Side-chain changes in a nanobody designed against a PTS EIIA type-1 domain-containing protein

Target, a PTS EIIA type-1 domain-containing protein from Fusobacteriota: MGLFDMFKKKEKTVITIYSPMNGKVIELKDVPDEAFAQKMVGDGCAIEPDKGVICSPIEGQLMNIFPTNHALIFETVDGLEMIVHFGIDTVKLDGKGFQKLREAGTIKIADEIVKYDLDQILSEVPSTRSPIIINNMEKVEKIEILSLSKIVKIGEPIMKVTLK

Starting nanobody (VHH) binder: QVQLVESGGGLVQPGGSLRLSCAASGFTFSYYAMTWVRQAPGKGPEWIAVIWFNGNIYRTDSTKGRFTISRDNAKNTLYLQMTSLKPEDTALYYCAKSATSPRNYDYRGPGTQVTVSS

Predicted starting complex, target first:
């Protein structure tokens, strides 16, 4: 037990990330974009979306909505920085297929942010598979994907992130 | 119309430093990934560093620790700070624009020549 006292159980901060979209949870490696798939942009998971809206995956701050509305930047109260990036090459749509529903600021889990026309977007880009990634990986000890390969609704848990 | 114009190349002695610039226009610079690629005579293109819209960077092992990519979104300019230059760094250096993937670029510039020789 003396050695176990040296490894004393520190309560590590664990952040639950909730699905920002209705859809199927997939691994980043299954996103057809090498930079996302190889975790060069960041680590996390992705959603293969169904029709709907993009909602907040966290409680905290919506820091930025790209003017093209395809990417959203969040910060949790614990300082975890996240991106929800709808689809692949969707920046090139210049906002077509997206409708902003609110401005940046304080948000709660599942608050609606951007409405999307899935059928219109799907016809114009290589994929609608949408990375849900963490920017500041230096703060992260591990990421656990909770609902891999399952269909989830907005607000269902999809990841747990353990901070260092 | 998308334009990328590289500058800052030239002749430099081994061990020297050089800063390359890439001026971008015709698109919203901050939304895109930007990559430095080099091509030495008789060799295929080698991407060496990329910076994404979120500011994250990736540098290949061949230049890691010696070259630093950065961007100034207010000036629509991409930079490559090169230090400890070696003769094997001699190449045409060009920047490339992509949504995300450094290998699937939409547009590249004409490049700027870097020659490292005594």
């Amino acid at each position: 037990m003396g050695l176990f006292d040296m490894f004393k159980k520190k309560e590590k901060t664990v952040i639950t990330i909730y699905s920002p979209m209705n859809g199927k949870v997939i691994e980043l490696k299954d996103v057809p974009d090498e930079a996302f798939a190889q975790k060069m942009v960041g680590d996390g998971c992705a959603i293969e979306p169904d029709k709907g809206v993009i909602c907040s995956p966290i409680e905290g701050q919506l820091m930025n909505i790209f003017p093209t509305n395809h990417a959203l930047i969040f910060e949790t109260v614990d300082g975890l920085e996240m991106i929800v990036h709808f689809g692949i090459d969707t920046v090139k749509l210049d906002g077509k297929g997206f409708q902003k529903l609110r401005e940046a600021g304080t948000i709660k889990i599942a608050d609606e942010i951007v409405k999307y026309d899935l059928d219109q977007i799907l016809s114009e880009v290589p994929s609608t598979r949408s990375p849900i990634i963490i920017n500041n990986m230096e703060k992260v000890e591990k990421i656990e994907i909770l609902s891999l390969s399952k269909i989830v609704k907005i607000g269902e848990p999809i990841m747990k992130v353990t901070l260092k | 119309q998308v334009q990328l114009v590289e500058s800052g190349g030239g002749l430099v002695q081994p061990g020297g430093s050089l800063r390359l610039s890439c001026a971008a226009s015709g698109f919203t610079f901050s939304y895109y990934a930007m990559t430095w690629v080099r091509q030495a005579p008789g060799k295929g293109p080698e991407w060496i560093a990329v910076i994404w819209f979120n500011g994250n960077i990736y540098r290949t092992d061949s230049t890691k620790g010696r070259f630093t990519i950065s961007r100034d979104n207010a000036k629509n300019t991409l930079y490559l700070q090169m230090t400890s230059l070696k003769p094997e760094d001699t190449a045409l250096y060009y920047c490339a624009k992509s949504a995300t993937s450094p290998r699937n670029y939409d547009y590249r510039g004409p490049g700027t020549q870097v020659t490292v020789s005594s």

The site on the target comprised a hydrophobic patch (Ala35, Phe36, Met40, Val41, Phe66 and Ile83) together with polar and charged residues (Asp33, Glu34, Asp89, Lys92 and Asn135). The binder's CDR2 covered much of the patch, CDR1 lay against target Phe66, Pro67 and Val91, and CDR3 met the charged residues. Numbering is sequential along each chain and follows no antibody scheme.

All structures and binding effects described here, however plausible, were computed rather than measured. Each mutant was made from and compared with the best design up to that point, termed the parent. All changes were in the binder.

With p.Tyr31Trp, the binder was expected to bind far less tightly. Tyr31 in CDR1 had rested against target Phe66 and Pro67, whereas the mutant could not be placed reliably on the target. Tryptophan is also aromatic, so its larger, differently shaped ring system may have been the difficulty.

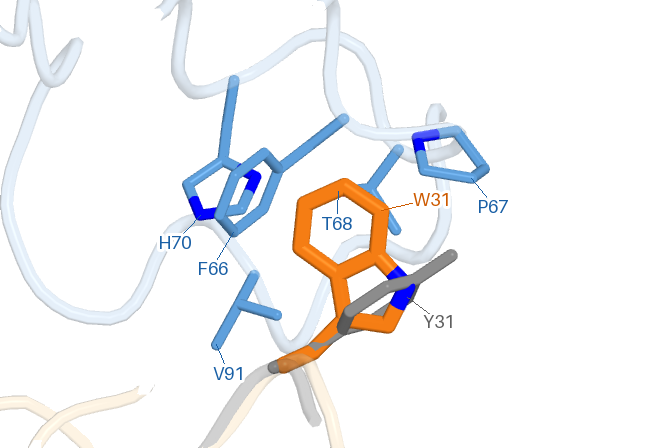
p.Tyr31Trp overlaid on the parent pose near target Phe66 and Pro67, with the old side chain gray, the new one orange and target residues blue. The close-ups each come from a single predicted structure, whose polar contacts are dashed; the description keeps to bonds found in a majority of the models.

For p.Tyr31Trp/p.Ala99Ser/p.Ser101Asp, predicted binding deteriorated sharply relative to the parent. In CDR3, Ala99 had lain against target Asp89, and Ser101 had grazed target Asp33, Glu34 and Ala35. No dependable model of the new contacts emerged. Because p.Tyr31Trp had been enough for such a loss, the result said little about the CDR3 changes.

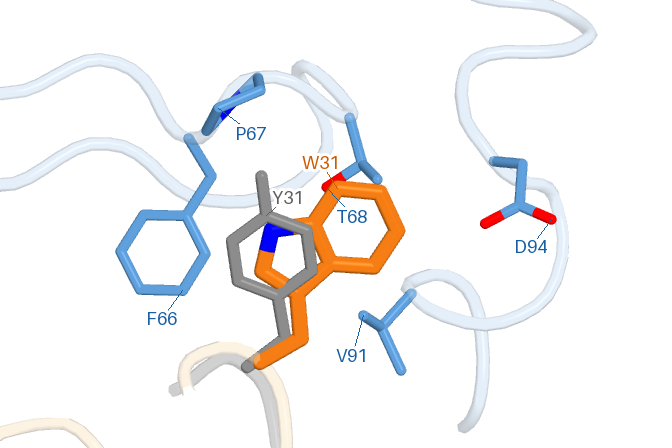
p.Tyr31Trp overlaid on the parent pose near target Phe66, Pro67 and Val91.

The modelled affinity of p.Phe53Leu was greatly diminished versus the parent. Phe53 in CDR2 had packed against target Phe66 and Ile83, and the mutant had no well-defined binding mode. Leucine is hydrophobic but smaller and not flat, which suggested that the patch required the shape of the ring.

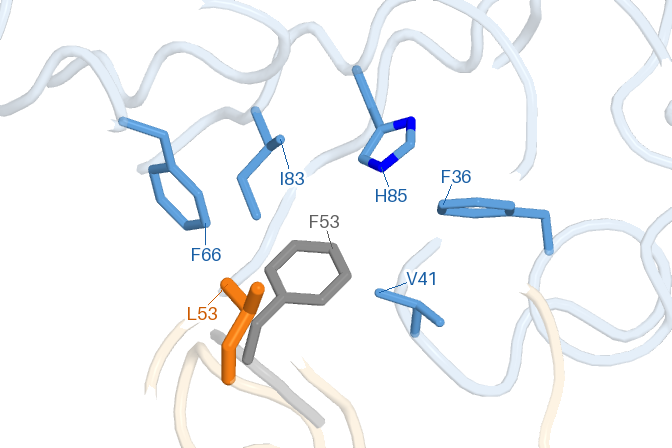
p.Phe53Leu overlaid on the parent pose near target Phe36, Phe66 and Ile83.

With p.Asn54Leu/p.Thr100Leu/p.Ser101His, much weaker binding was expected. Asn54 in CDR2 had hydrogen-bonded to the target's Val41 backbone and Asn135 while touching its Ile83. Thr100 in CDR3 had hydrogen-bonded to target Asp33 and leaned on target Phe36. Leucine side chains cannot form these bonds, a possible reason why no credible complex was obtained, although the effects of the three changes could not be separated.

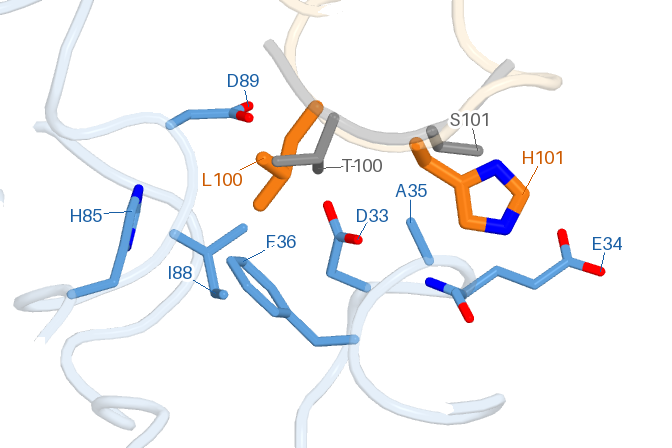
p.Thr100Leu/p.Ser101His overlaid on the parent pose near target Asp33, Glu34 and Phe36.

For p.Ala99Arg/p.Thr100Arg/p.Ser101Ile, computed binding fell far below that of the parent. Three small CDR3 residues, facing target Asp89 and the target stretch from Asp33 to Phe36, became larger, and the mutant's position was left uncertain. Arginine can pair with aspartate, but here its bulk may have outweighed any attraction.

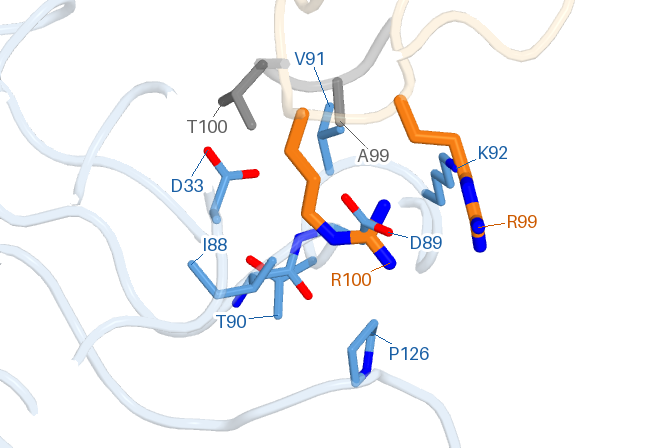
p.Ala99Arg/p.Thr100Arg overlaid on the parent pose near target Asp33, Asp89 and Lys92.

The predicted affinity of p.Phe53Trp/p.Thr100His/p.Ser101Ile was much lower than the parent's. The changes enlarged both the ring that had met target Phe66 and Ile83 and the CDR3 residues beside target Asp33. Crowding was a plausible cause, but the new contacts were too uncertain to confirm it or to implicate one change.

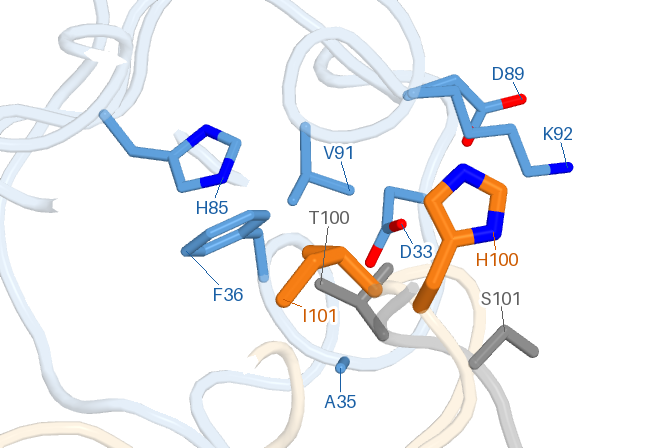
p.Thr100His/p.Ser101Ile with target Asp33, Ala35 and Phe36.

With p.Asn54Asp, the binder was expected to hold the target far less tightly. Aspartate is nearly the same size as asparagine, but it lacks the amide NH2 that can donate a hydrogen bond to the backbone of target Val41. It would also bring a negative charge next to the target's hydrophobic Ile83. Either effect could explain why no reliable pose was found.

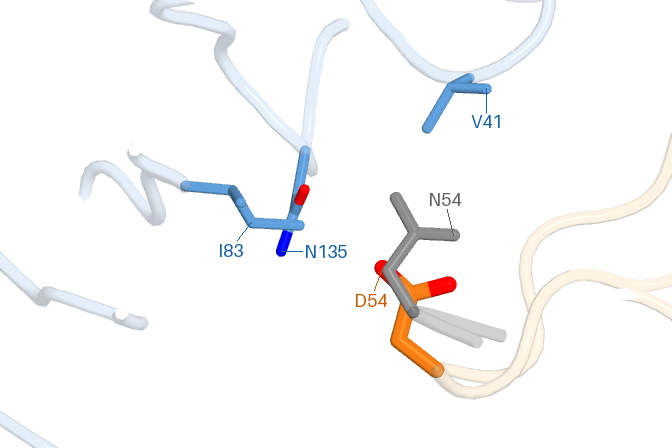
p.Asn54Asp overlaid on the parent pose near target Val41, Ile83 and Asn135.

For p.Trp52Phe/p.Ala99Ser/p.Ser101Asp, predicted binding improved, and this mutant became the parent. Phe52 in CDR2 kept the contacts of tryptophan with target Ala35, Met40 and Val41, while neighbouring Phe53 gained contact with target Phe36. Ser99 stayed against target Asp89 and added a hydrogen bond to it. Asp101 hydrogen-bonded to the backbone of target Glu34, though it sat near the like charge of target Asp33.

Better aromatic fit and the added hydrogen bonds could each have contributed, and no change was isolated. The same CDR3 pair had accompanied p.Tyr31Trp earlier, which showed that tolerated changes can be hidden by a damaging partner.

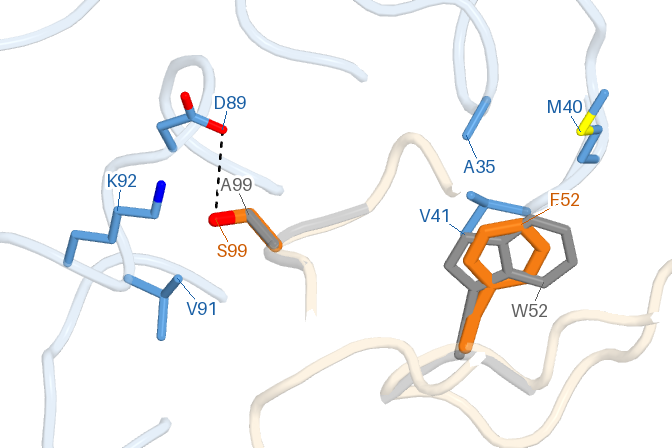
p.Trp52Phe/p.Ala99Ser with target Ala35, Met40, Val41 and Asp89.

The modelled affinity of p.Asn56Glu/p.Ser99Pro/p.Asp101Ser dropped steeply from that of the new parent. Asn56 in CDR2 had hydrogen-bonded to the target backbone at Val41 and Asn135, while Ser99 and Asp101 had bonded to target Asp89 and Glu34, respectively. The mutant adopted no convincing pose. Loss of these bonds, or the constraint of proline on CDR3, may have been responsible.

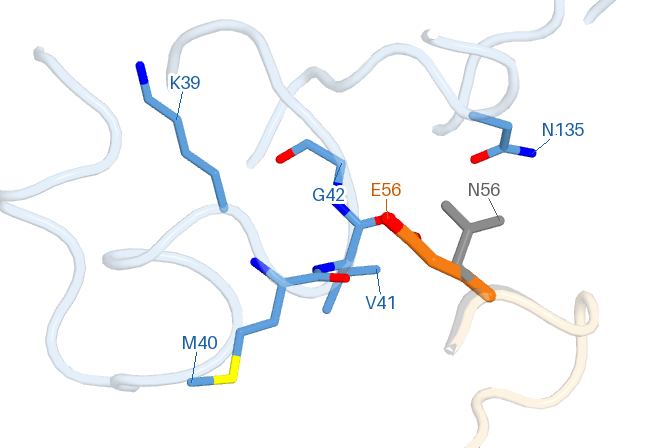
p.Asn56Glu overlaid on the parent pose near target Val41 and Asn135.

With p.Phe52Ile/p.Asn54Asp/p.Thr100Tyr, far looser binding was expected. The mutant lacked the ring that had met target Ala35, Met40 and Val41, and carried a new one where Thr100 had bonded to target Asp33. Its interface could not be defined. The p.Asn54Asp change, already damaging alone, may have sufficed for the loss.

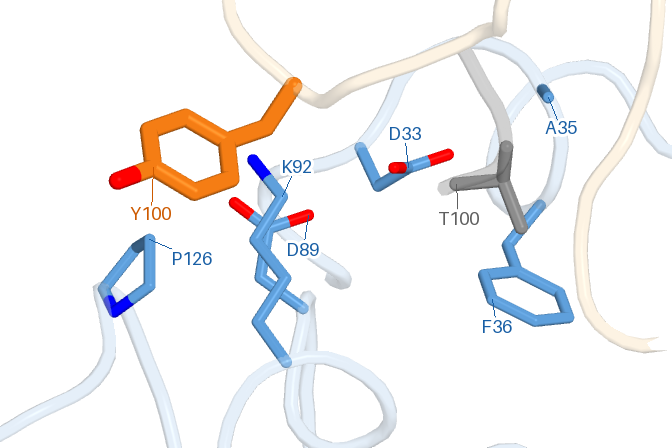
p.Thr100Tyr overlaid on the parent pose near target Asp33, Phe36 and Asp89.

For p.Asn56Ile, computed binding deteriorated relative to the parent, though less severely than in the preceding mutant. Ile56 packed against target Val41, but the hydrogen bonds of Asn56 to the target backbone were gone. Nonpolar contact apparently did not compensate for them.

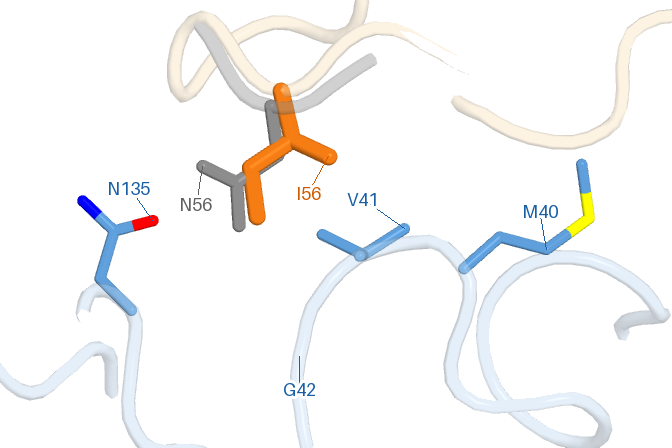
p.Asn56Ile with target Met40, Val41 and Asn135.

The predicted affinity of p.Tyr32Arg/p.Phe52Ile/p.Phe53Ala was greatly reduced. In the parent, Tyr32 of CDR1 touched target Val91, Phe52 lay on target Ala35, Met40 and Val41, and Phe53 nestled among target Phe36, Val41, Phe66, Ile83 and His85. Removing all three rings probably stripped away much of the hydrophobic contact, and no trustworthy complex remained.

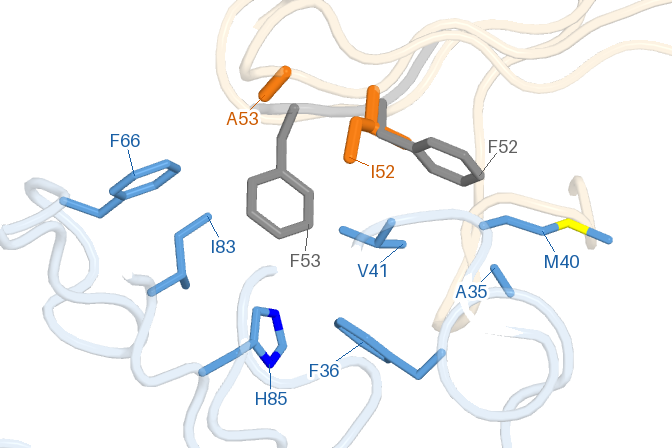
p.Phe52Ile/p.Phe53Ala overlaid on the parent pose near target Phe36, Met40, Val41 and Phe66.

With p.Thr100Tyr alone, the binder was expected to bind much less tightly. Threonine had offered a hydroxyl to target Asp33 while fitting against target Phe36. Tyrosine carries its hydroxyl at the far end of a large ring and presumably could not do both, although its contacts could not be assigned with confidence.

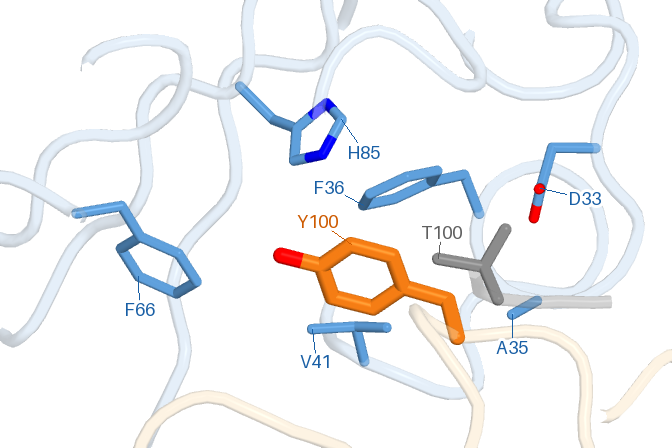
p.Thr100Tyr with target Asp33, Phe36 and His85.

For p.Asn56Arg/p.Tyr58Ile/p.Thr100Tyr, modelled binding deteriorated severely. Asn56 had bonded to the target backbone, and Tyr58 in CDR2 had rested on target Met40. The mutant had no clear placement, but since p.Thr100Tyr could account for that by itself, the cost of the CDR2 changes remained unknown.

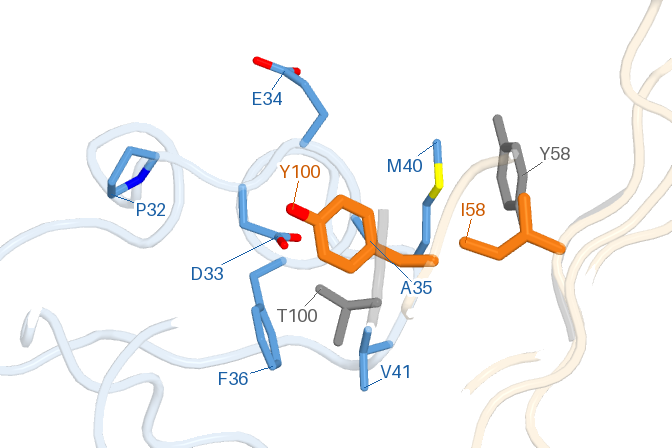
p.Tyr58Ile/p.Thr100Tyr overlaid on the parent pose near target Asp33, Phe36 and Met40.

The predicted affinity of p.Arg103Gly improved over the parent, and the change was carried forward. Arg103 in CDR3 had formed a salt bridge with target Glu34 in the starting design but only brushed it in the parent. Gly103 made no persistent target contact, so the contacts did not explain the gain. Glycine may have let the loop settle more easily.

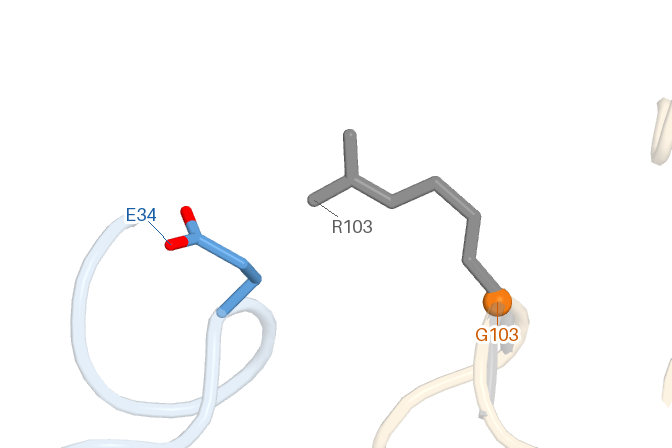
p.Arg103Gly with target Glu34.

With p.Phe52Ile/p.Asn54Asp/p.Asn56Pro, binding was expected to be far weaker than in the updated parent. CDR2 lost a ring that had covered target Ala35, Met40 and Val41, along with both amides that had bonded to target Val41 and Asn135. No reliable binding mode was found, consistent with p.Asn54Asp alone. As before, the effect of p.Phe52Ile could not be separated.

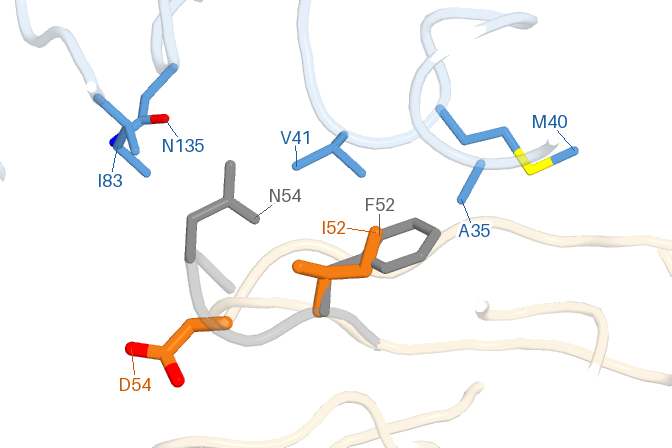
p.Phe52Ile/p.Asn54Asp overlaid on the parent pose near target Met40, Val41 and Asn135.

The best design overall was p.Trp52Phe/p.Ala99Ser/p.Ser101Asp/p.Arg103Gly. It was predicted to bind far better than the starting nanobody, and its interface was modelled with moderate confidence.

Final sequence: QVQLVESGGGLVQPGGSLRLSCAASGFTFSYYAMTWVRQAPGKGPEWIAVIFFNGNIYRTDSTKGRFTISRDNAKNTLYLQMTSLKPEDTALYYCAKSSTDPGNYDYRGPGTQVTVSS

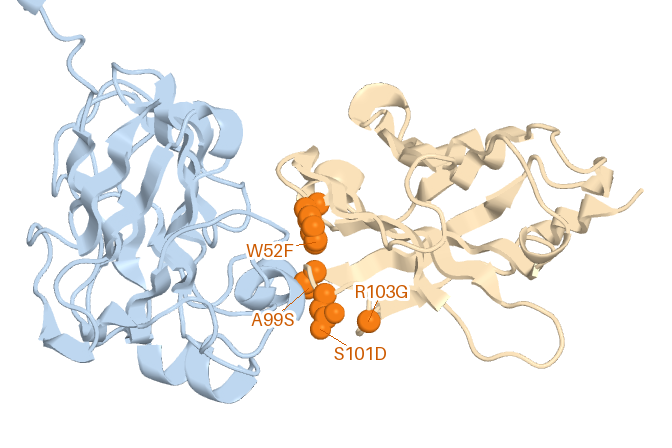
The final complex, with the target pale blue, the binder pale orange and the side chains that differ from the start shown as orange spheres.

Taken together, the predictions favored a binder that covered the target's hydrophobic patch with aromatic rings of suitable size, namely tyrosine at position 31 and phenylalanine at 52 and 53. Binder Tyr32, Tyr58 and framework Trp47 added contact with target Val91 or Met40, and binder Asp106 paired with target Lys92, although none of these four was tested alone. Neutral amides were favored at binder positions 54 and 56, where they bonded to the target backbone. In CDR3, the favored design had small hydroxyl-bearing residues at 99 and 100, facing target Asp89 and Asp33, with aspartate at 101 and glycine at 103. The support for Phe52, Ser99 and Asp101 applied only to the three as a set.

The predictions disfavored tryptophan at binder position 31, leucine at 53, aspartate at 54, tyrosine at 100 and, less strongly, isoleucine at 56. Every mutant with a larger residue at 100 also fared poorly. Even seemingly conservative changes could be costly in the models when they altered the shape of a closely packed ring or removed a hydrogen-bond donor.